The starting design is an antibody Fv modelled against a voltage-gated potassium channel from Bacillaceae, of which the sequence here may be a single domain. Its heavy chain (VH) covers a largely hydrophobic patch, and its light chain (VL) faces polar, acidic loops.

Target: MNYTNQDHIIIIGWNKKSESAINELLKSNQKVEVVLIDTLERSPVDVSNERVHYIQGSPTEKETLYKANINKAKSVIVFSDDTIPDSSLRDAKTLNVAIVV

Starting design: VH: DVQLQESGPSLVKPSQTLSLTCSVTGDSITIGFWSWIRKFPGNRLEYMGFVFFKGFTLYNPSLKSRISITRDTSKNQYYLDLNSVTTEDTATYYCANLGDAYWGQGTLVTVSA VL: DIVLTQSPATLSVTPGNSVSLSCRASQSISTLLHWYQQKSHESPRLLIKYASKLMSGIPSRFSGSGSGTDFTLSINSVETEDFGMYFCQQFRRLLFTFGGGTKLEIK

Predicted structure:
């Protein structure tokens, strides 16, 4: 399933940290759309929320990144472990790419 | 067809900076995890780090602040700088895009007085 | 960090016999594991992606299995061109990591 809008936030990796970051992004910006990328067969996020989208695939494959419309994204946040992200991730307007270790 | 080619010196003196270039043809480096990997004598592989979308990087903690990976999208090249080398940095260095399974041919860099 | 432990470190085999190589992950990586072959003076060659999917051009005597933490590369009827190093690599978490390798050598 392809995401076709722009100025969205791409979240790479599902874990406790990215779950919290998604919730904080949605809370702090009422217009932001979030696209989650993970390999899980079923979306771990509630896609009935029109601001939340899920792309199944590996982020190392360009096709997955293109399905998330990465060239039109406002920011990309990569999560590599279960650490809670700092407050700088709450303002979607200030991020282009971040990696949370 | 996508090709990656490493270039740079084959001999570097201890305490100097090792600098390598990866030239990429057949694909753009703008998107993807464009990586440096090295193989030590004894065949151990180490993932050194990558440069990603918008120039963002992540490095192996074992290399601490010695490593820098940068890119020039207008030349379709990305670069490795490894500072303060010792003889333990002697290895074959590869540039690679592991998601799409593209590897350069590798270049042996020897660190010797 | 996800540690990949390959065993055995060296595997001696007579051509024509079959072998299995093990890769164990320190935590679940689902099927996000690749197998590479590297012969002397060559770049690594991708054999199996996503634990079990044979790459085009790789002989069918190679196969991969497993998910979660335990993975196996199998070679039925080893041929002389199969000798060399074999590495597993995980793609579940950054940074990607490699196993220590298994050297397949003639008995």
């Amino acid at each position: 399933m392809n995401y076709t809008n722009q100025d969205h936030i791409i979240i790479i990796g599902w874990n406790k940290k990215s779950e919290s970051a998604i919730n904080e992004l949605l809370k702090s910006n009422q217009k932001v759309e979030v696209v989650l990328i993970d390999t899980l067969e079923r979306s771990p996020v509630d896609v009935s929320n029109e601001r939340v989208h899920y792309i199944q695939g590996s982020p190392t494959e360009k096709e997955t990144l293109y399905k998330a419309n990465i060239n039109k994204a406002k920011s990309v946040i990569v999560f590599s472990d279960d650490t809670i992200p700092d407050s700088s991730l709450r303002d979607a307007k200030t991020l282009n790419v971040a990696i949370v270790v | 067809d996508v090709q990656l080619q490493e270039s740079g010196p084959s001999l570097v003196k201890p305490s100097q900076t090792l600098s390598l270039t990866c030239s990429v043809t057949g694909d753009s480096i703008t998107i993807g995890f464009w990586s440096w990997i090295r193989k030590f004598p004894g065949n151990r592989l180490e993932y050194m780090g990558f440069v990603f979308f918008k120039g963002f990087t992540l490095y192996n903690p074992s290399l601490k602040s010695r490593i820098s990976i940068t890119r020039d999208t207008s030349k379709n090249q990305y670069y490795l700088d490894l500072n303060s080398v010792t003889t333990e940095d002697t290895a074959t260095y590869y540039c690679a895009n592991l998601g799409d399974a593209y590897w350069g041919q590798g270049t042996l860099v020897t660190v010797s007085a | 960090d996800i540690v990949l432990t390959q065993s055995p470190a060296t595997l001696s085999v007579t051509p024509g016999n079959s072998v299995s190589l093990s890769c164990r992950a320190s935590q679940s990586i689902s099927t996000l594991l690749h197998w590479y072959q590297q012969k002397s003076h060559e770049s690594p060659r991708l054999l199996i992606k996503y634990a079990s999917k044979l790459m085009s051009g790789i002989p069918s005597r190679f196969s991969g299995s497993g998910s979660g933490t335990d993975f196996t590369l199998s070679i039925n009827s080893v041929e002389t061109e199969d000798f060399g190093m074999y590495f597993c690599q995980q793609f579940r978490r950054l940074l990607f990591t490699f196993g220590g390798g298994t050297k397949l050598e003639i008995k």

Numbering is sequential along each chain and follows no antibody scheme. Binder residues carry the prefix VH or VL, and unprefixed residues belong to the target. All structures and binding effects are computed rather than measured, so they may be mistaken.

In CDR-H1, VH D27 forms a salt bridge with K62, and the backbone of VH S28 hydrogen-bonds to the same lysine. VH I31 rests against the helical residues L65, Y66 and I70, and VH F33 covers P59 and T60. In CDR-H2, VH F52 meets I12 and L65, VH F53 meets I70 and V76, and VH F56 meets A98 and I99. VL L32 lies against T39, VL Y50 hydrogen-bonds to E61, VL R92 pairs with D38, VL R93 contacts D81, and VL F96 sits on T60. Each variant is built on the baseline, the best design so far, and compared with it.

The VH F50I variant, mutated in CDR-H2, is predicted to bind less strongly than the baseline. Neither side chain has a lasting contact with the target, but the pose shifts and VH I31 loses L65. The phenylalanine may support the binding loops from within the antibody, and it is kept.

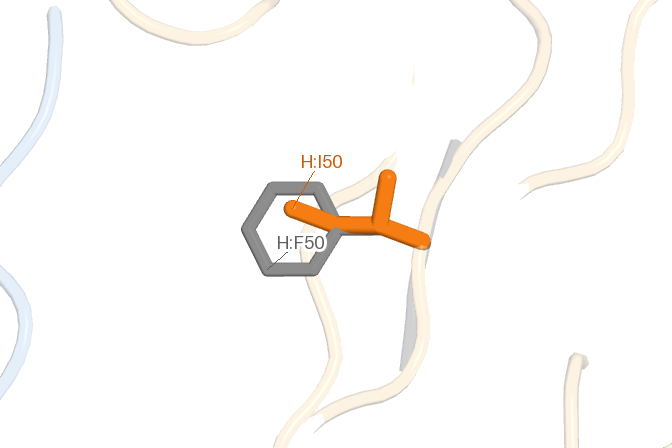
VH F50I, with the old binder laid onto the new pose, the old side chain in gray and the new in orange; target residues, blue in close-ups, are too distant to appear here. Each close-up shows one of several predicted models, with close polar atoms joined by dashes; the text goes by what most predictions agree on, which may be fewer bonds.

For VL L94H, in CDR-L3, computed binding is on par with that of the baseline. The leucine only grazes V78 and S80, whereas the histidine reaches I12 and hydrogen-bonds to the backbone of F79. The bond between VH S28 and K62 is lost, which may offset these gains. The baseline stands.

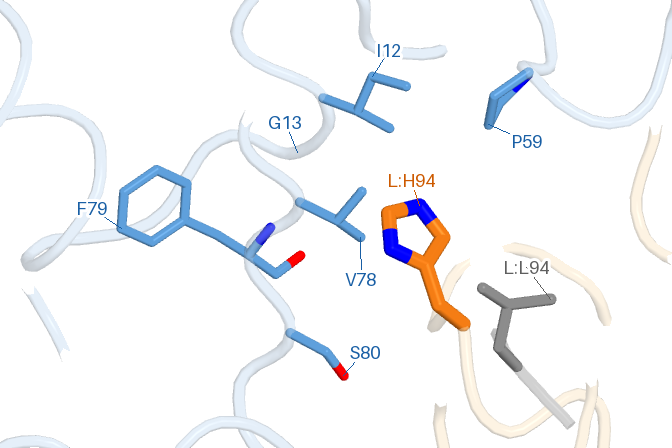
VL L94H beside target residues including I12, V78, F79 and S80.

Following VH G99I, in CDR-H3, the complex shows severely impaired predicted binding. The glycine lies just within reach of T60 and E61, and with isoleucine the antibody cannot be placed reliably on the target. There are thus no new contacts to interpret, but a branched side chain plausibly crowds this spot or distorts the loop. The glycine stays.

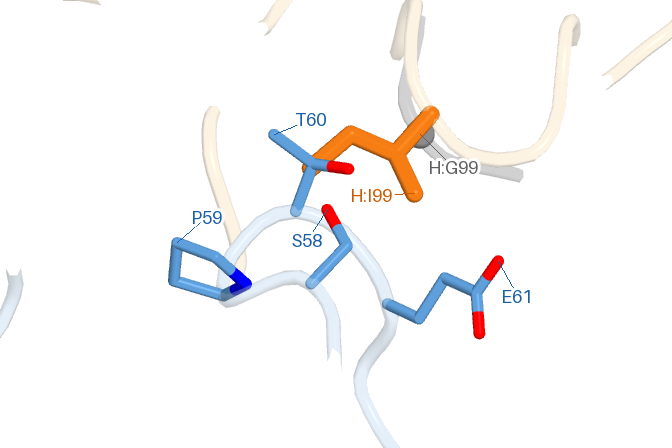
VH G99I, laid onto the earlier design's pose, with target S58, P59, T60 and E61.

The complex bearing VH I31T is expected to be about as tight as the baseline. The smaller, more polar threonine keeps Y66 but gives up L65 and I70, while VH D27 settles against K62. That adjustment may compensate, or the isoleucine's extra contacts may be worth little. The mutation is not adopted.

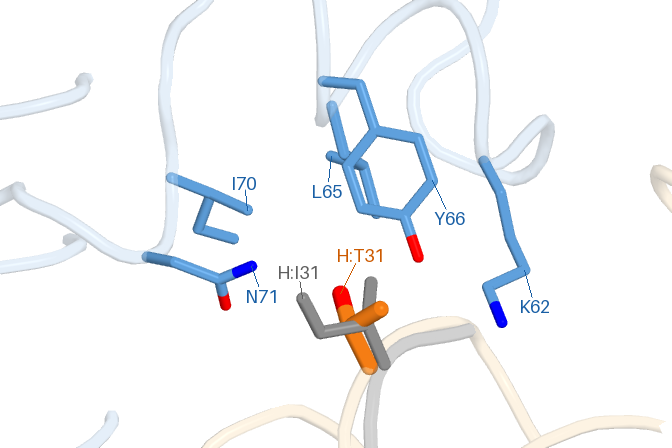
VH I31T with target K62, L65, Y66, I70 and N71.

The variant combining VL Y50W and VL L94V is predicted to bind about as strongly as the baseline. In CDR-L2, tryptophan lies against S58 and E61 but lacks the tyrosine's hydrogen bond to E61. The valine loses the leucine's faint contact with V78 and S80. Broader packing may make up for the lost bond, although the two mutations cannot be judged separately. Neither is kept.

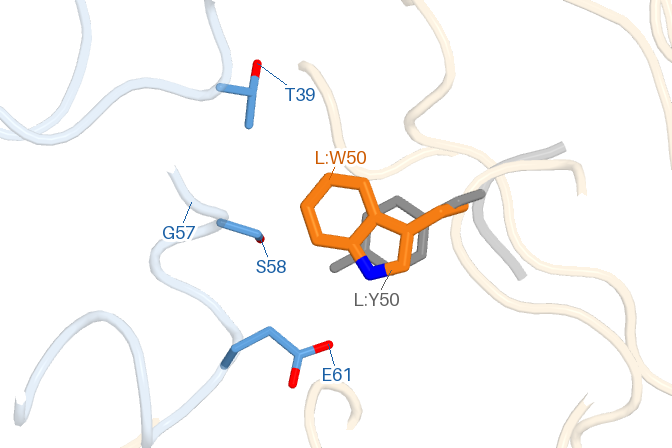
VL Y50W with target T39, G57, S58 and E61.

With VH L58Y, in CDR-H2, modelled binding roughly matches that of the baseline. The leucine makes no consistent contact, while the longer tyrosine extends to K93. An aromatic ring can lie along a lysine's aliphatic stem, but this contact seems to add little, and the leucine remains.

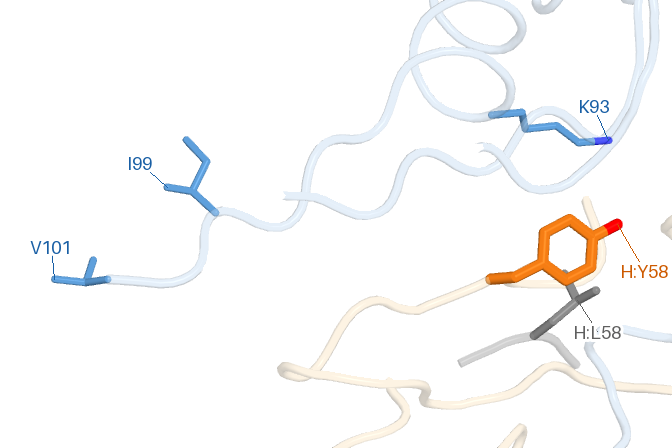
VH L58Y with target K93, I99 and V101.

Following VL L94N, predicted binding is essentially unchanged. Asparagine replaces the leucine's glancing contacts with a hydrogen bond to S80, which may only repay the cost of displacing water. Since histidine, valine and asparagine all perform much like leucine, the position appears tolerant. The baseline is retained.

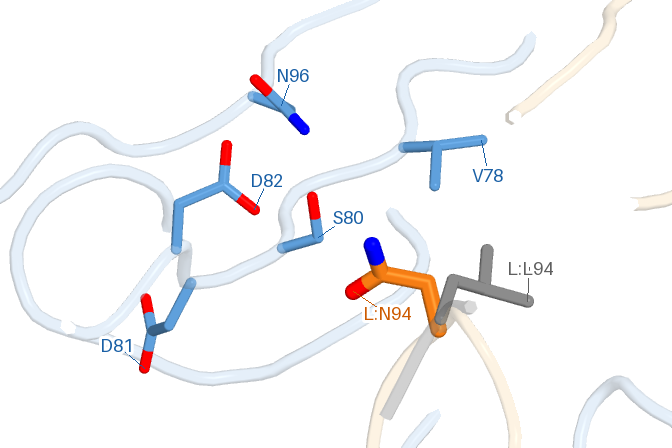
VL L94N with target V78, S80, D81, D82 and N96.

The complex carrying VH S28M is computed to be much the same in strength as the baseline. The backbone hydrogen bond to K62 gives way to a marginal contact, and the long methionine finds no hydrophobic partner. That bond therefore appears dispensable, but the mutation offers no gain and is set aside.

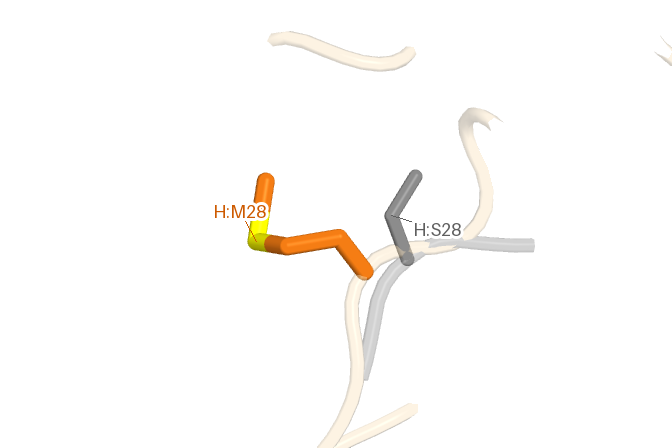
VH S28M, with no target residue near enough to be drawn.

The VH I31L variant is predicted to bind more strongly than the baseline. Leucine touches L65, Y66 and I70, just as isoleucine does, so the contacts alone do not explain the gain. Moving the branch point one carbon away from the backbone may give a better fit to this hydrophobic helical surface or ease the conformation of CDR-H1. This variant becomes the baseline.

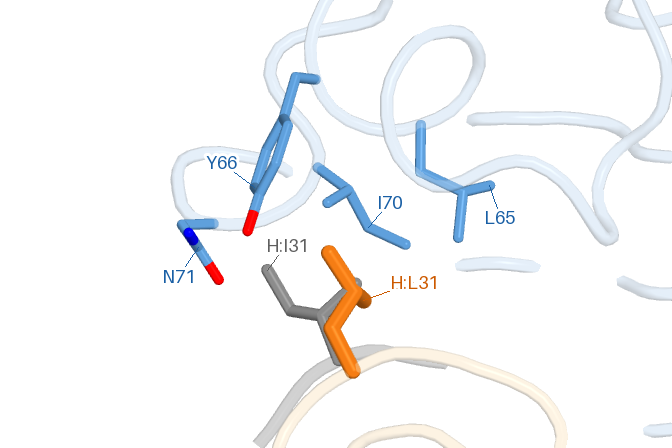
VH I31L with target L65, Y66, I70 and N71.

For the framework mutation VL K49H, expected binding is comparable to that of the baseline. The lysine only brushes E61 in this pose, and the shorter histidine makes no regular contact, so there is apparently little to lose. The lysine is kept.

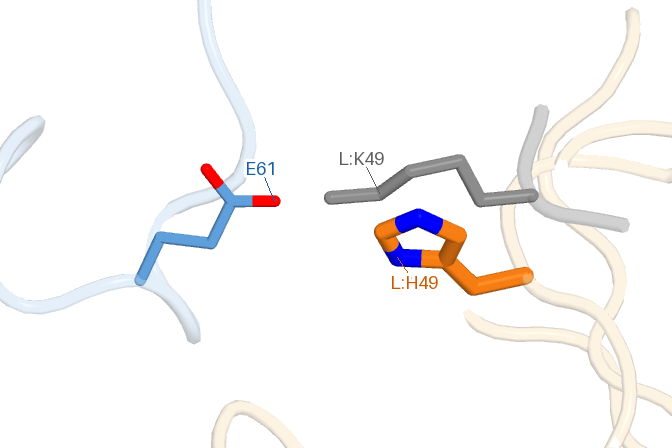
VL K49H with target E61.

Following VL F91E and VL R93T, made together in CDR-L3, the complex shows improved predicted binding. The glutamate hydrogen-bonds to S58, against which the phenylalanine simply rested. The arginine, which in this baseline only skims N15, S80 and D81, gives way to a threonine that sits against D82 and hydrogen-bonds to it. Elsewhere, VL K49 gains a salt bridge with E61, and VL R92 loses its bridge with D38. Hydrogen-bonding side chains of modest size may suit these polar loops, but neither mutation can be credited alone. Both enter the baseline.

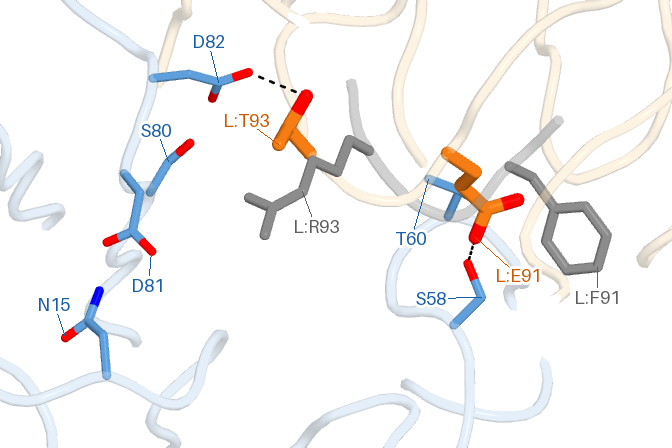
VL F91E and VL R93T with target N15, S58, T60, S80, D81 and D82.

The complex bearing VH L31I and VH F33Y is expected to be looser than the baseline. The restored isoleucine touches K62 and L65 as well as Y66 and I70, the leucine's partners in this baseline. Tyrosine covers P59 and T60 as phenylalanine does. VH D27 also closes against K62, and VH D100 bonds to the K62 backbone, so the contacts do not account for the decline. Undoing the earlier leucine gain is a plausible cause, though the added hydroxyl may also carry a cost. Both mutations are dropped.

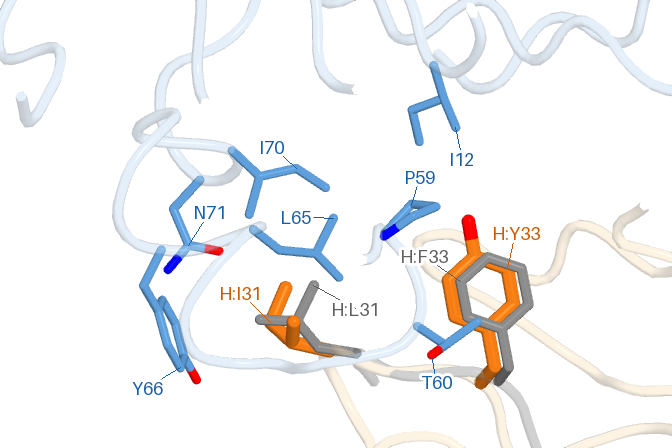
VH L31I and VH F33Y with target residues including P59, T60, L65, Y66 and I70.

The VH G99L variant is predicted to bind far less strongly than the baseline. Leucine presses against E61, where glycine only approaches T60 and E61. VL Y50 gains packing with E61 and VL E91 a hydrogen bond to T60, while VH F56 loses contact with V97. These changes do not explain so large a loss. Together with the isoleucine result, it suggests that CDR-H3 needs the small size or backbone freedom of glycine, which is retained.

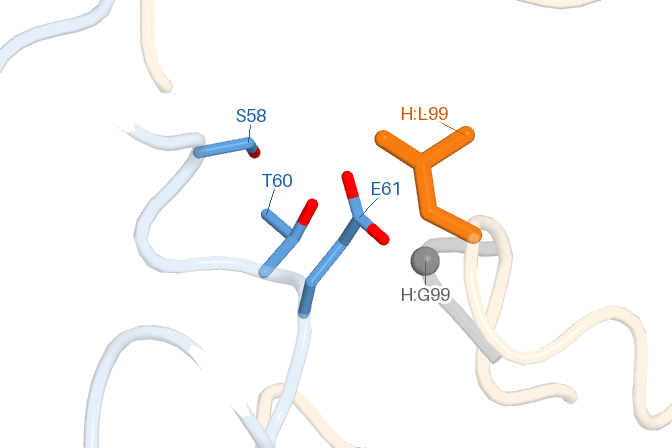
VH G99L with target S58, T60 and E61.

With VL T93F, computed binding is level with that of the baseline. The hydrogen bond and packing with D82 disappear, the ring leans on D81, and VL R92 recovers its salt bridge with D38. The threonine's bond thus seems replaceable by other contacts. The baseline keeps threonine.

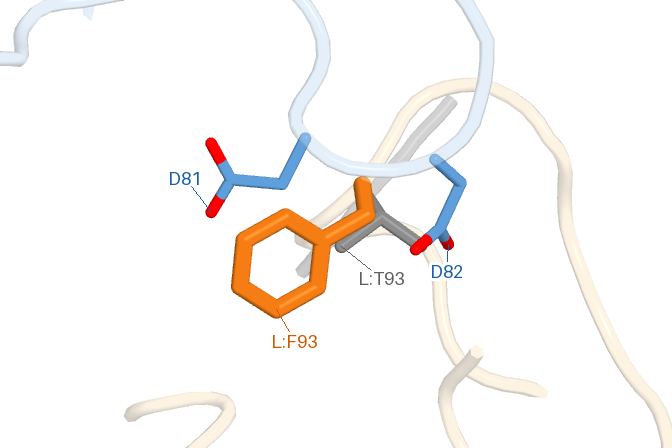
VL T93F with target D81 and D82.

Following VL E91P, the modelled complex shows impaired binding. Proline loses the hydrogen bond to S58 and establishes nothing in its place, and the return of the salt bridge between VL R92 and D38 does not make up the difference. The bond to S58 probably matters, although proline may also distort CDR-L3. The glutamate stays.

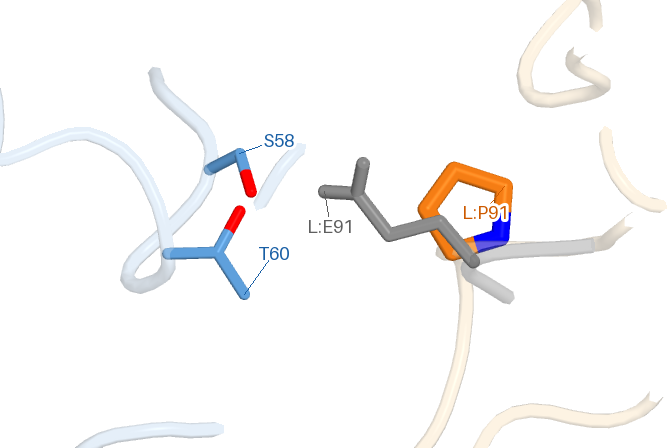
VL E91P with target S58 and T60.

The complex carrying VL F96Q, in CDR-L3, is predicted to be tighter than the baseline. Phenylalanine sits on T60, whereas glutamine hardly reaches it, and VH D100 gains a hydrogen bond to the K62 backbone. Removing the ring may let this target loop settle against CDR-H3. The same bond appears in the less favorable VH L31I and VH F33Y variant, however, so it does not guarantee a gain. The mutation is carried forward.

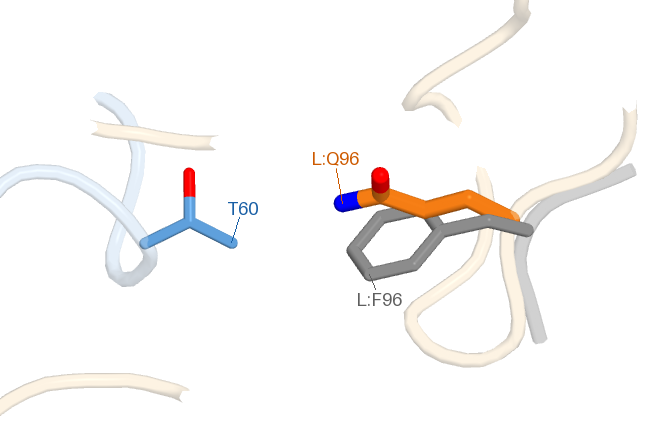
VL F96Q with target T60.

The best design overall carries VH I31L, VL F91E, VL R93T and VL F96Q. It is predicted to bind far more strongly than the starting design, with moderate confidence in the modelled interface.

Final design: VH: DVQLQESGPSLVKPSQTLSLTCSVTGDSITLGFWSWIRKFPGNRLEYMGFVFFKGFTLYNPSLKSRISITRDTSKNQYYLDLNSVTTEDTATYYCANLGDAYWGQGTLVTVSA VL: DIVLTQSPATLSVTPGNSVSLSCRASQSISTLLHWYQQKSHESPRLLIKYASKLMSGIPSRFSGSGSGTDFTLSINSVETEDFGMYFCQQERTLLQTFGGGTKLEIK

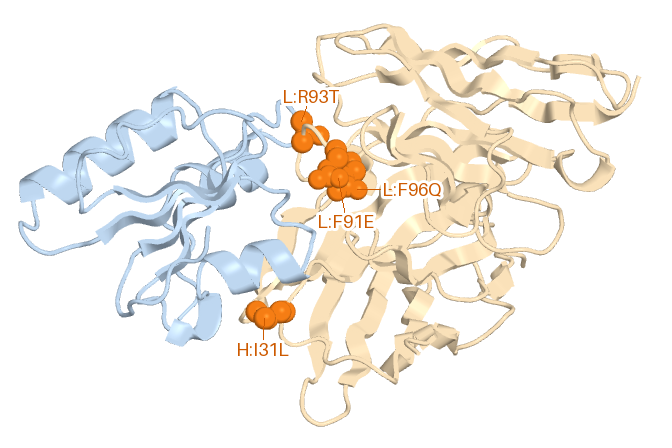
The whole final complex, with the target in pale blue, the binder in pale orange and the side chains that differ from the start as orange spheres.

The predictions favor a binder that is hydrophobic against the target's helices and strands and more polar against its acidic loops. On the hydrophobic side, leucine is preferred at VH 31, beside Y66 and I70. VH F52, VH F53 and VH F56 cover I12, L65, I70, V76, V78, A98 and V100, VH K54 reaches V100 and V101, and VH D27 pairs with K62. These five positions are never varied, so their value is inferred from contacts alone.

Around the target's S58 to K62 segment, the favored arrangement has VH F33 over P59 and T60, a glutamate at VL 91 bonding to S58, VL K49 and VL Y50 engaging E61, and VH D100 bonding to the K62 backbone. Glutamine is preferred to phenylalanine at VL 96, and nearby VL R92 pairs with D81. VH 28, VH 58 and VL 94 tolerate the substitutions tried, and VL 93 accepts threonine or phenylalanine. The predictions argue against bulky replacements for VH G99, proline at VL 91 and exchanging VH F50 for isoleucine, and they give little reason to add a contact for its own sake.